# Designing a nanobody against ribosome-binding factor A

The target is ribosome-binding factor A from Caldilineaceae.

Target sequence: MSTEIRQQRVAELIFEEMSIMLAGELQDPRISLVRVTDVRVSKDLRNVRVFVCHDDETVSRRELLKALQNATSYLRRQLAERLSLRAVPELLFSYDDSPEKAARVQELLRQIAAERAARNAGENA

Starting nanobody, numbered sequentially along the chain: QVQLVETGGGLVQPGGSLRLSCTASGFKQGIWVETWYRQAPGKQRELVAVIAVSRGRTNYTDSVRGRFTISRDNTKNMVYLQMNSLKPEDTAVYYCNVMSYISWGQGTQVTVSS

Folding the sequences together gives this model.
């Protein structure tokens, strides 16, 4: 069985369990409305990067990442137990700003169009 | 083209029941996680329920635990939210989402009032 198939399978399982745990199993109020968007697993299966975003406007990205970092030991233990992993991978959390980048691009295009319309109206005045 | 379609909303009296359905199509990769969210007027969107597809694990926000049940039909790629013992505070537009997909469907309105 290829290493890529094993990496993908482990990534899928971690994606699922992390999504369940972050959906309300942690007591930290900064871990609020969190969504897992991607999981990447190293070839040796010892390093895992979990990409997240969140919808709670009262919690900053920095606050969320700090809370997840503080919960890493617990999350590693839970993953090992739930997935019966022989080795407990290192967990790194990264913020996924792809949804915000897409929304920002659309807003910028709207602003550029509005500025061009206003500039054209002023020139005709 | 990825599409998320929510159905099954409506007007019900307190204590009533509704079953919401979510159809997700156009995804080229496997679907591993499906969620229901809701948004009441003037409030931010909140998680309602989540299901992990391959192992069938679920979780719920505390305000719906014991009243709502998320389930999935793997053969039809459909996710359901069975809502029982509905309360006025459950009034909201309900949205489904898959794999934290960045776009939202139109949602389905649930209104609980006498």
């Amino acid at each position: 069985m290829s290493t890529e198939i094993r990496q993908q399978r482990v990534a899928e399982l971690i994606f699922e369990e992390m999504s369940i745990m972050l959906a309300g199993e942690l007591q930290d109020p900064r871990i609020s409305l969190v969504r897992v968007t991607d999981v990447r697993v190293s070839k040796d299966l010892r390093n895992v990067r979990v990409f997240v975003c969140h919808d709670d406007e009262t919690v900053s990205r920095r606050e969320l990442l700090k809370a997840l970092q503080n919960a890493t030991s617990y999350l590693r233990r839970q993953l090992a137990e739930r997935l019966s992993l022989r080795a407990v991978p290192e967990l790194l959390f990264s913020y996924d700003d792809s949804p915000e980048k897409a929304a920002r691009v659309q807003e910028l295009l709207r602003q550029i169009a509005a500025e061009r319309a206003a500039r054209n109206a002023g020139e005709n005045a | 083209q990825v599409q998320l379609v929510e159905t099954g909303g409506g007007l019900v009296q307190p204590g009533g029941s509704l079953r919401l359905s979510c159809t997700a199509s156009g995804f080229k990769q496997g679907i591993w996680v499906e969620t229901w969210y809701r948004q009441a007027p003037g409030k931010q969107r909140e998680l309602v329920a989540v299901i992990a597809v391959s192992r069938g694990r679920t979780n719920y926000t505390d305000s719906v635990r014991g009243r709502f049940t998320i389930s999935r039909d793997n053969t039809k790629n459909m996710v359901y939210l069975q809502m029982n013992s509905l309360k006025p505070e459950d009034t909201a537009v309900y949205y489904c989402n898959v794999m934290s997909y960045i776009s939202w469907g139109q949602g389905t309105q649930v209104t609980v009032s006498s």

All structures and binding effects here come from computed models of the complex, not from measurements.

## Step 1: S54I/Y101D

What happens when the binder takes S54I in CDR2 and Y101D in CDR3?

Prediction: The pair weakens modelled binding, so the starting design remains the incumbent. S54 hydrogen-bonds to the target's helical E16 through both backbone and side chain. Isoleucine keeps the backbone bond but replaces the hydroxyl with a nonpolar contact, plausibly a poor match for a carboxylate. D101 gains a backbone bond to target R35, which tyrosine only grazed.

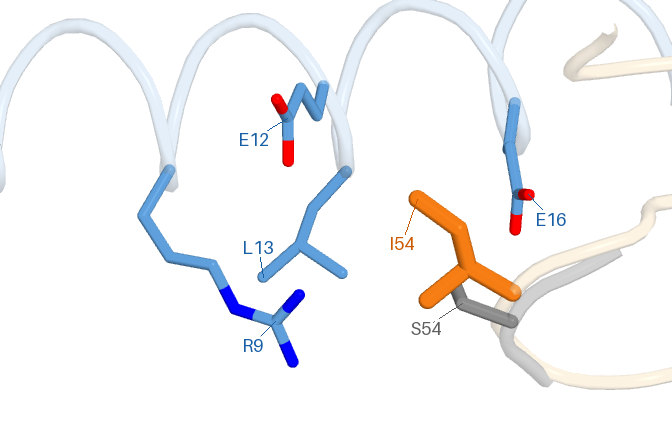
S54I near target E12, L13 and E16, with the old side chain gray, the new one orange and target residues blue. Dashes in these pictures mark polar contacts in a single prediction; some don't hold up in repeat predictions, and the text doesn't count them.

## Step 2: T58L/N97Y/S100T

How does T58L in CDR2 fare alongside N97Y/S100T in CDR3?

Prediction: The variant underperforms in silico and is dropped. Y97 now lies against target R35 and hydrogen-bonds to it, but T100 loses serine's hold on the target strand at R35, V36 and T37. Position 58 hardly reaches target I20 either way. The lost strand contacts may outweigh the gain, though no mutation is isolated.

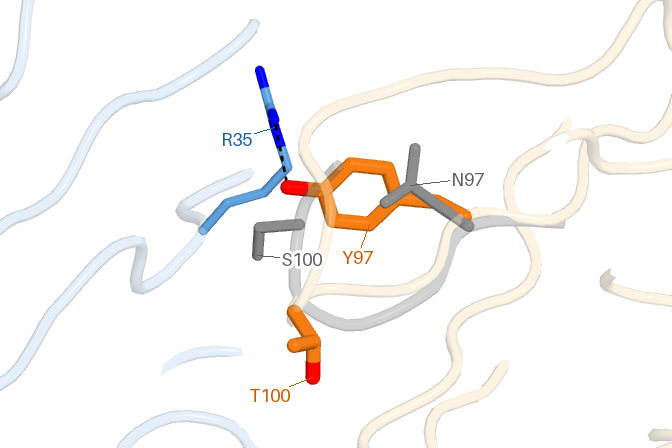
S100T and N97Y near target R35, with the old binder laid onto the new pose.

## Step 3: V33P/R55H

What follows from V33P in CDR1 with R55H in CDR2?

Prediction: This is a far poorer predicted binder, and the incumbent stays. Originally V33 rests on target F15, E16 and S19, while R55 forms a salt bridge with target E17 and bonds to the backbone of R82. The variant cannot be placed reliably, so its contacts are unknown. Proline might distort the loop, and histidine lacks arginine's reach and dependable charge.

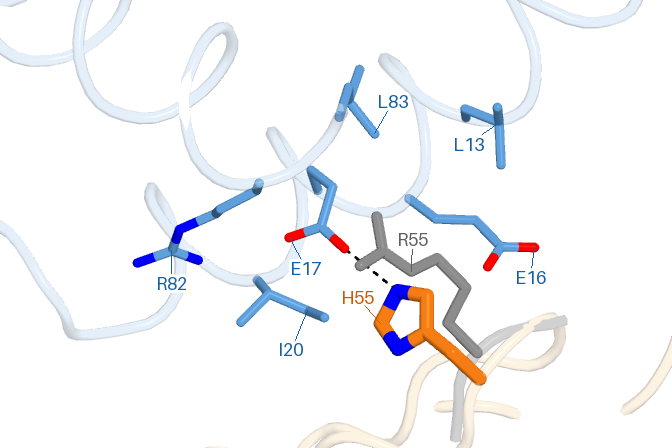
R55H among target L13, E16, E17, I20, R82 and L83.

## Step 4: Y101D

What does CDR3's Y101D do alone?

Prediction: It destabilizes the modelled complex and is set aside. A glancing contact with target R35 again becomes a backbone hydrogen bond, which does not explain the decline. It does mean that S54I cannot simply take the blame for step 1.

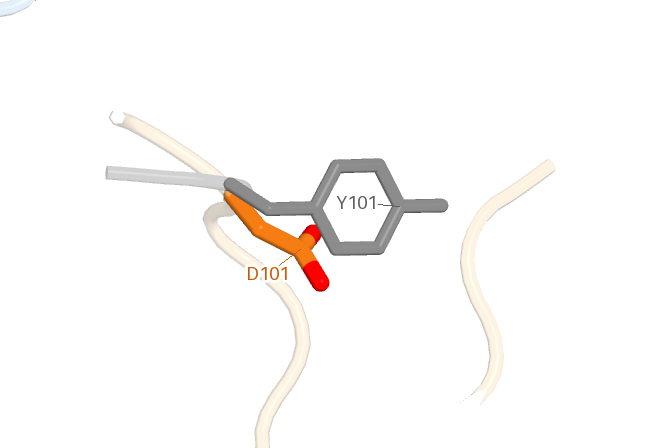
Y101D, with no target residue close enough to be drawn.

## Step 5: A52T/M99D

How does the complex respond to A52T in CDR2 and M99D in CDR3?

Prediction: Modelled binding is essentially unchanged, and the incumbent holds. T52 sits against target E16 and I20 as alanine did, and D99 touches target F15 as methionine did. Both positions seem to tolerate some polarity.

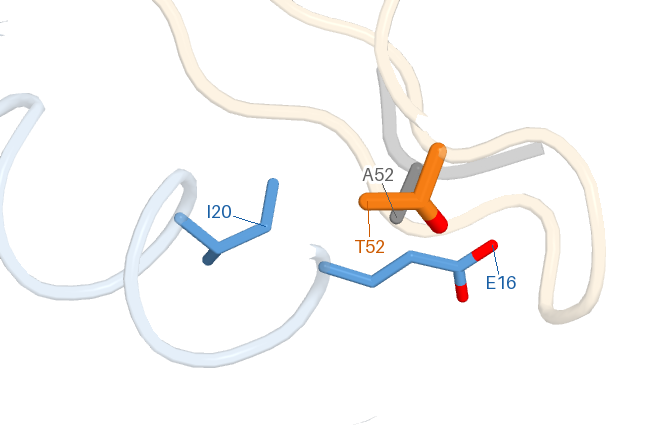
A52T beside target E16 and I20.

## Step 6: W32L/M99N/Y101D

What comes of combining W32L in CDR1 with M99N/Y101D in CDR3?

Prediction: The variant outperforms in silico and becomes the incumbent. L32 gives up tryptophan's hydrogen bond to target E12 but still covers E12, F15 and E16. N99 only brushes target F15 and V36, D101 hardly meets R35, and the binder's framework Q44 loses its bond to target D56. These losses leave the gain unexplained. Y101D, unfavorable alone, is carried forward with the others.

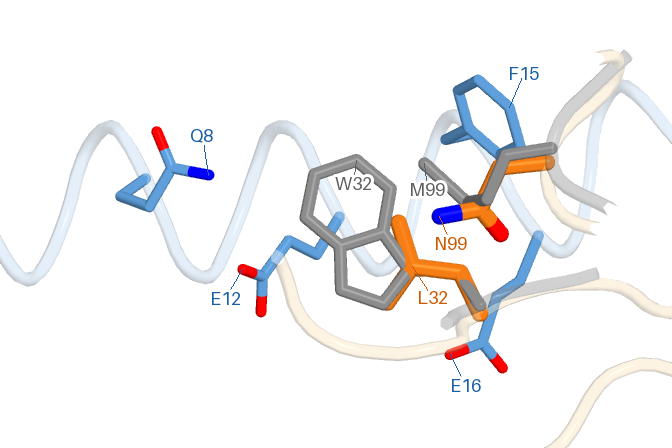
W32L and M99N near target Q8, E12, F15 and E16.

## Step 7: N59L

What does N59L in CDR2 change?

Prediction: The modelled interaction gets stronger, and L59 joins the incumbent. Asparagine hydrogen-bonded to the backbone of target I20. Leucine instead spreads across I20 and A23 on the helix and G24 and E25 in the following loop. Covering this largely nonpolar patch appears to be worth more than the bond.

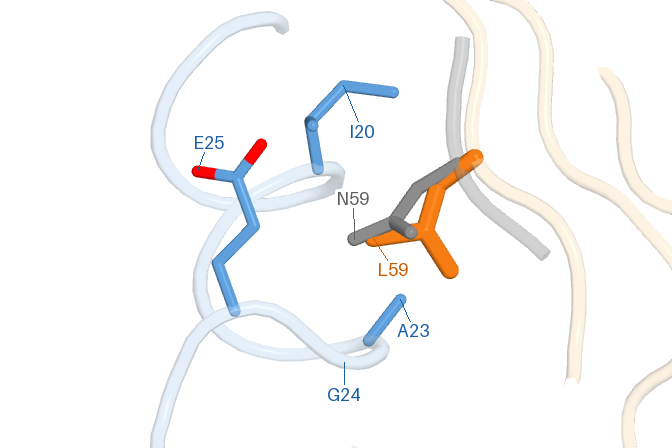
N59L beside target I20, A23, G24 and E25.

## Step 8: A52L

And what about A52L, also in CDR2?

Prediction: It is predicted to weaken binding, so alanine stays. Leucine touches the same target residues, E16 and I20. Binder R55 recovers a salt bridge with target E17, but binder S54 loses its backbone bond to E16, and L59 slips off target E25. Since threonine was tolerated, leucine's extra bulk probably displaces its neighbors.

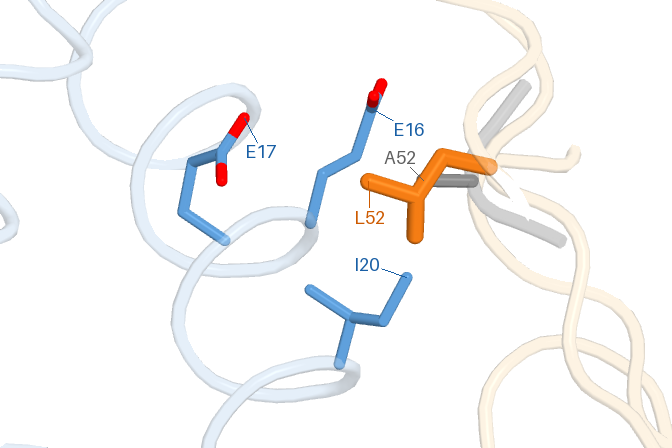
A52L beside target E16, E17 and I20.

## Step 9: L32E/S54A/R57Q

Where does L32E in CDR1 lead when joined by S54A/R57Q in CDR2?

Prediction: The modelled complex is greatly destabilized, and the incumbent stands. E32 puts a negative charge beside target E12, and A54 loses the side-chain bond to target E16. Q57 trades arginine's salt bridges with target E17 and E25 for a hydrogen bond to E17 and contact with I20. All these changes plausibly suit an acidic surface poorly, even though binder R55 pairs with E17.

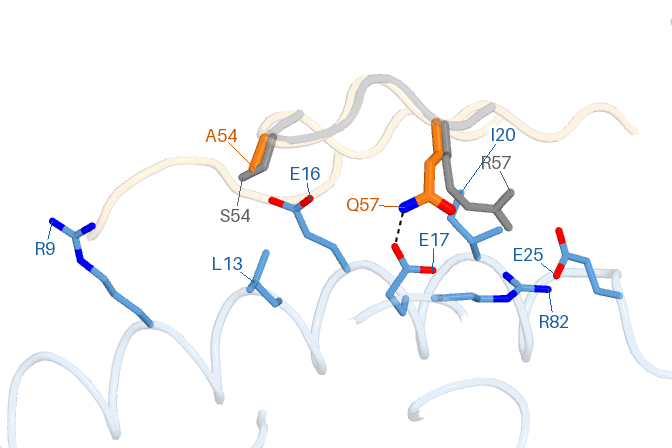
R57Q and S54A near target E16, E17, I20, E25 and R82.

## Step 10: L32Y/S54I/L59N

How does L32Y in CDR1 do with S54I/L59N in CDR2?

Prediction: It underperforms badly in silico and is discarded. Y32 hydrogen-bonds to target E12 but leaves F15 and E16, and I54 lacks serine's side-chain bond to E16. N59 returns to its bond with the target's I20 backbone, undoing the gain of step 7. New contacts from binder R55 to target L13, E16 and L83 apparently cannot compensate.

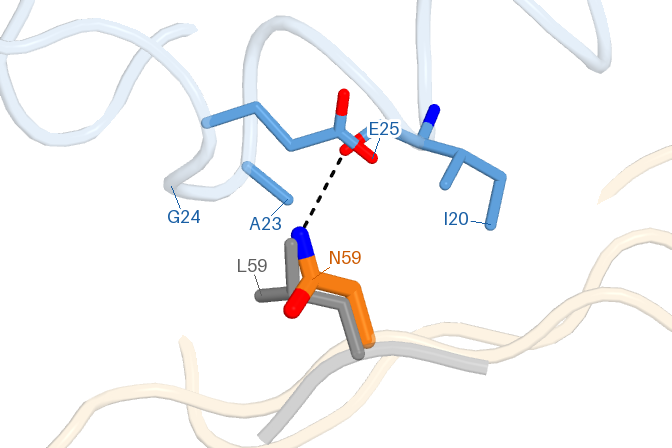
L59N beside target I20, A23, G24 and E25.

## Step 11: S54N/R57P/L59T

What if CDR2 takes S54N/R57P/L59T together?

Prediction: The modelled interaction gets weaker, leaving the incumbent in place. N54 preserves serine's bonding to target E16. P57 touches target I20 but forfeits the salt bridges to E17 and E25, and T59 reaches only I20 and A23. Lost charge pairing and reduced coverage are likely contributors, despite added contacts from binder R55.

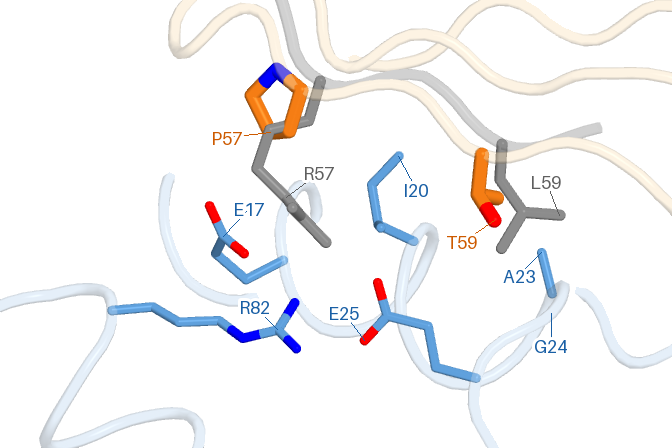
L59T and R57P near target E17, I20, A23, G24 and E25.

## Step 12: L32V/R55K/S100P

What results from L32V/R55K/S100P, spread over CDR1, CDR2 and CDR3?

Prediction: The set is predicted to weaken binding sharply and is not kept. V32 no longer reaches target E12, and K55 touches target L13 instead of bonding to the R82 backbone. P100 meets target F15 and T37 but loses the bonds to R35 and V36, perhaps partly because proline has no backbone NH. Binder V50 and A52 also come away from target I20.

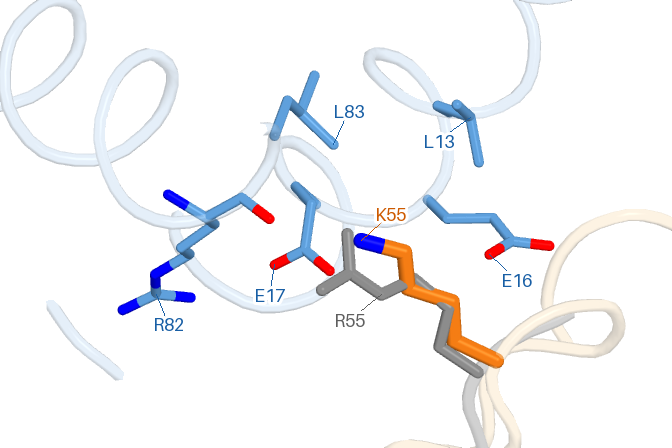
R55K among target L13, E16, E17, R82 and L83.

## Step 13: G30N

What is the effect of G30N in CDR1?

Prediction: It is about as good a predicted binder as the incumbent, which keeps G30. Glycine has no lasting target contact, whereas asparagine hydrogen-bonds to target E12. A bond at this edge may gain little over bonding to water.

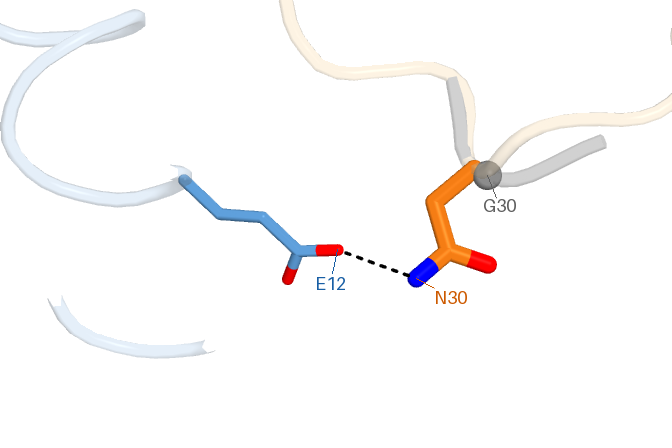
G30N beside target E12.

## Step 14: R57K

How does R57K in CDR2 compare?

Prediction: The modelled interaction holds level, and arginine stays. Lysine loses the salt bridge to target E17, keeps the one to E25 and leans on I20. Both side chains sit near the like charge of target R82. Given the neutral replacements in steps 9 and 11, positive charge may matter more than which residue supplies it.

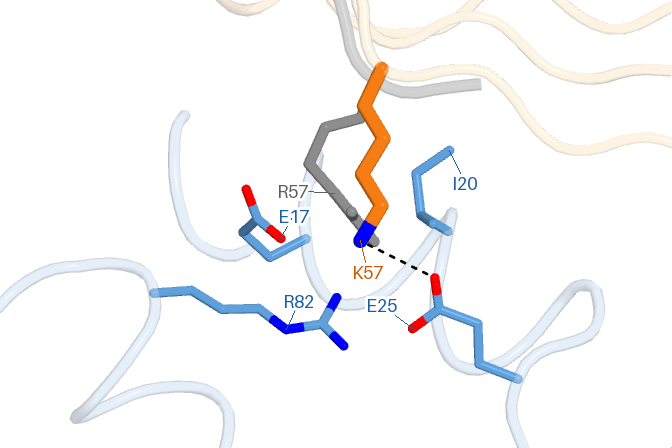
R57K among target E17, I20, E25 and R82.

## Step 15: L32Y

What does CDR1's L32Y do by itself?

Prediction: It yields a poorer predicted binder, so leucine remains. Tyrosine gains a hydrogen bond to target E12 and still touches E12 and E16, but loses F15. Tryptophan and leucine both reached that ring, suggesting that nonpolar contact there counts for more than the bond.

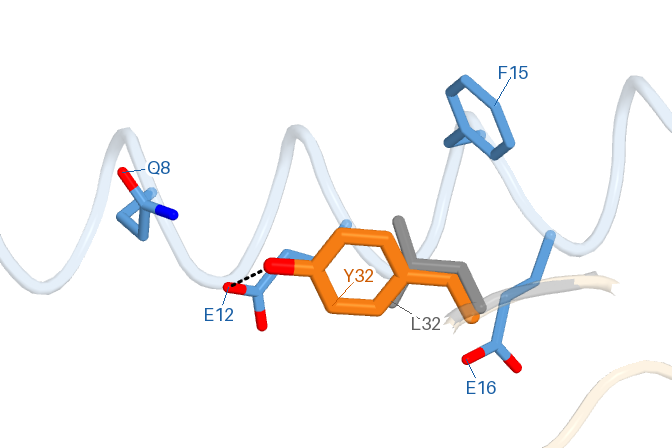
L32Y near target Q8, E12, F15 and E16.

## Step 16: S100G/I102N

What happens with S100G/I102N in CDR3?

Prediction: The pair is predicted to stabilize the complex and is adopted. G100 keeps the backbone bond to target R35 while shedding serine's other strand contacts. N102 stays against target P99 and adds a hydrogen bond to R35. In the binder's framework, W104 now meets target R35 and Y37 meets target L33. Glycine may let the loop settle closer, but neither mutation is tested alone.

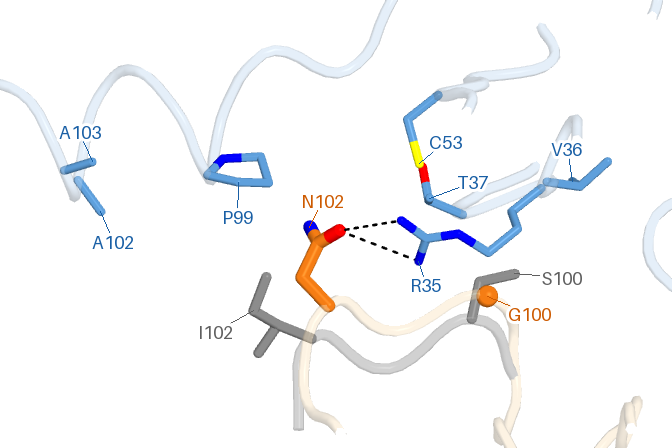
S100G and I102N near target R35, V36, T37, C53 and P99.

## The resulting design

The best design carries W32L/N59L/M99N/S100G/Y101D/I102N. It is a far better predicted binder than the start, with a confidently modelled interface.

Final sequence: QVQLVETGGGLVQPGGSLRLSCTASGFKQGILVETWYRQAPGKQRELVAVIAVSRGRTLYTDSVRGRFTISRDNTKNMVYLQMNSLKPEDTAVYYCNVNGDNSWGQGTQVTVSS

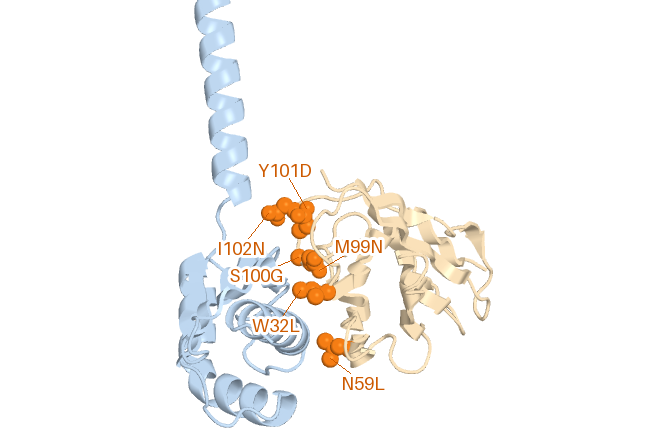
The whole final complex, with the target pale blue, the binder pale orange and side chains that differ from the start as orange spheres.

## What this target wants

Along the target helix from E12 to A23, the predictions favor nonpolar binder side chains of fitting size: L32 and V33 against F15, a small residue at 52, and L59 over I20 and A23. Step 7 gives the clearest evidence.

Target E16, E17 and E25 appear to suit a hydrogen-bonding side chain at binder 54 and a positive charge at 57. Binder R55, bonded to the target's R82 backbone, seems worth keeping, though it is never replaced alone.

At target R35, the favored arrangement is backbone bonding from binder G100 and D101, a polar N102, and framework Y37 and W104 alongside.

The predictions disfavor leucine at binder 52 and tyrosine at 32. Less certainly, they argue against an acid at 32 and prolines at 33, 57 or 100, all seen only in combinations. An added hydrogen bond is no guarantee of stronger predicted binding, especially when it costs nonpolar contact.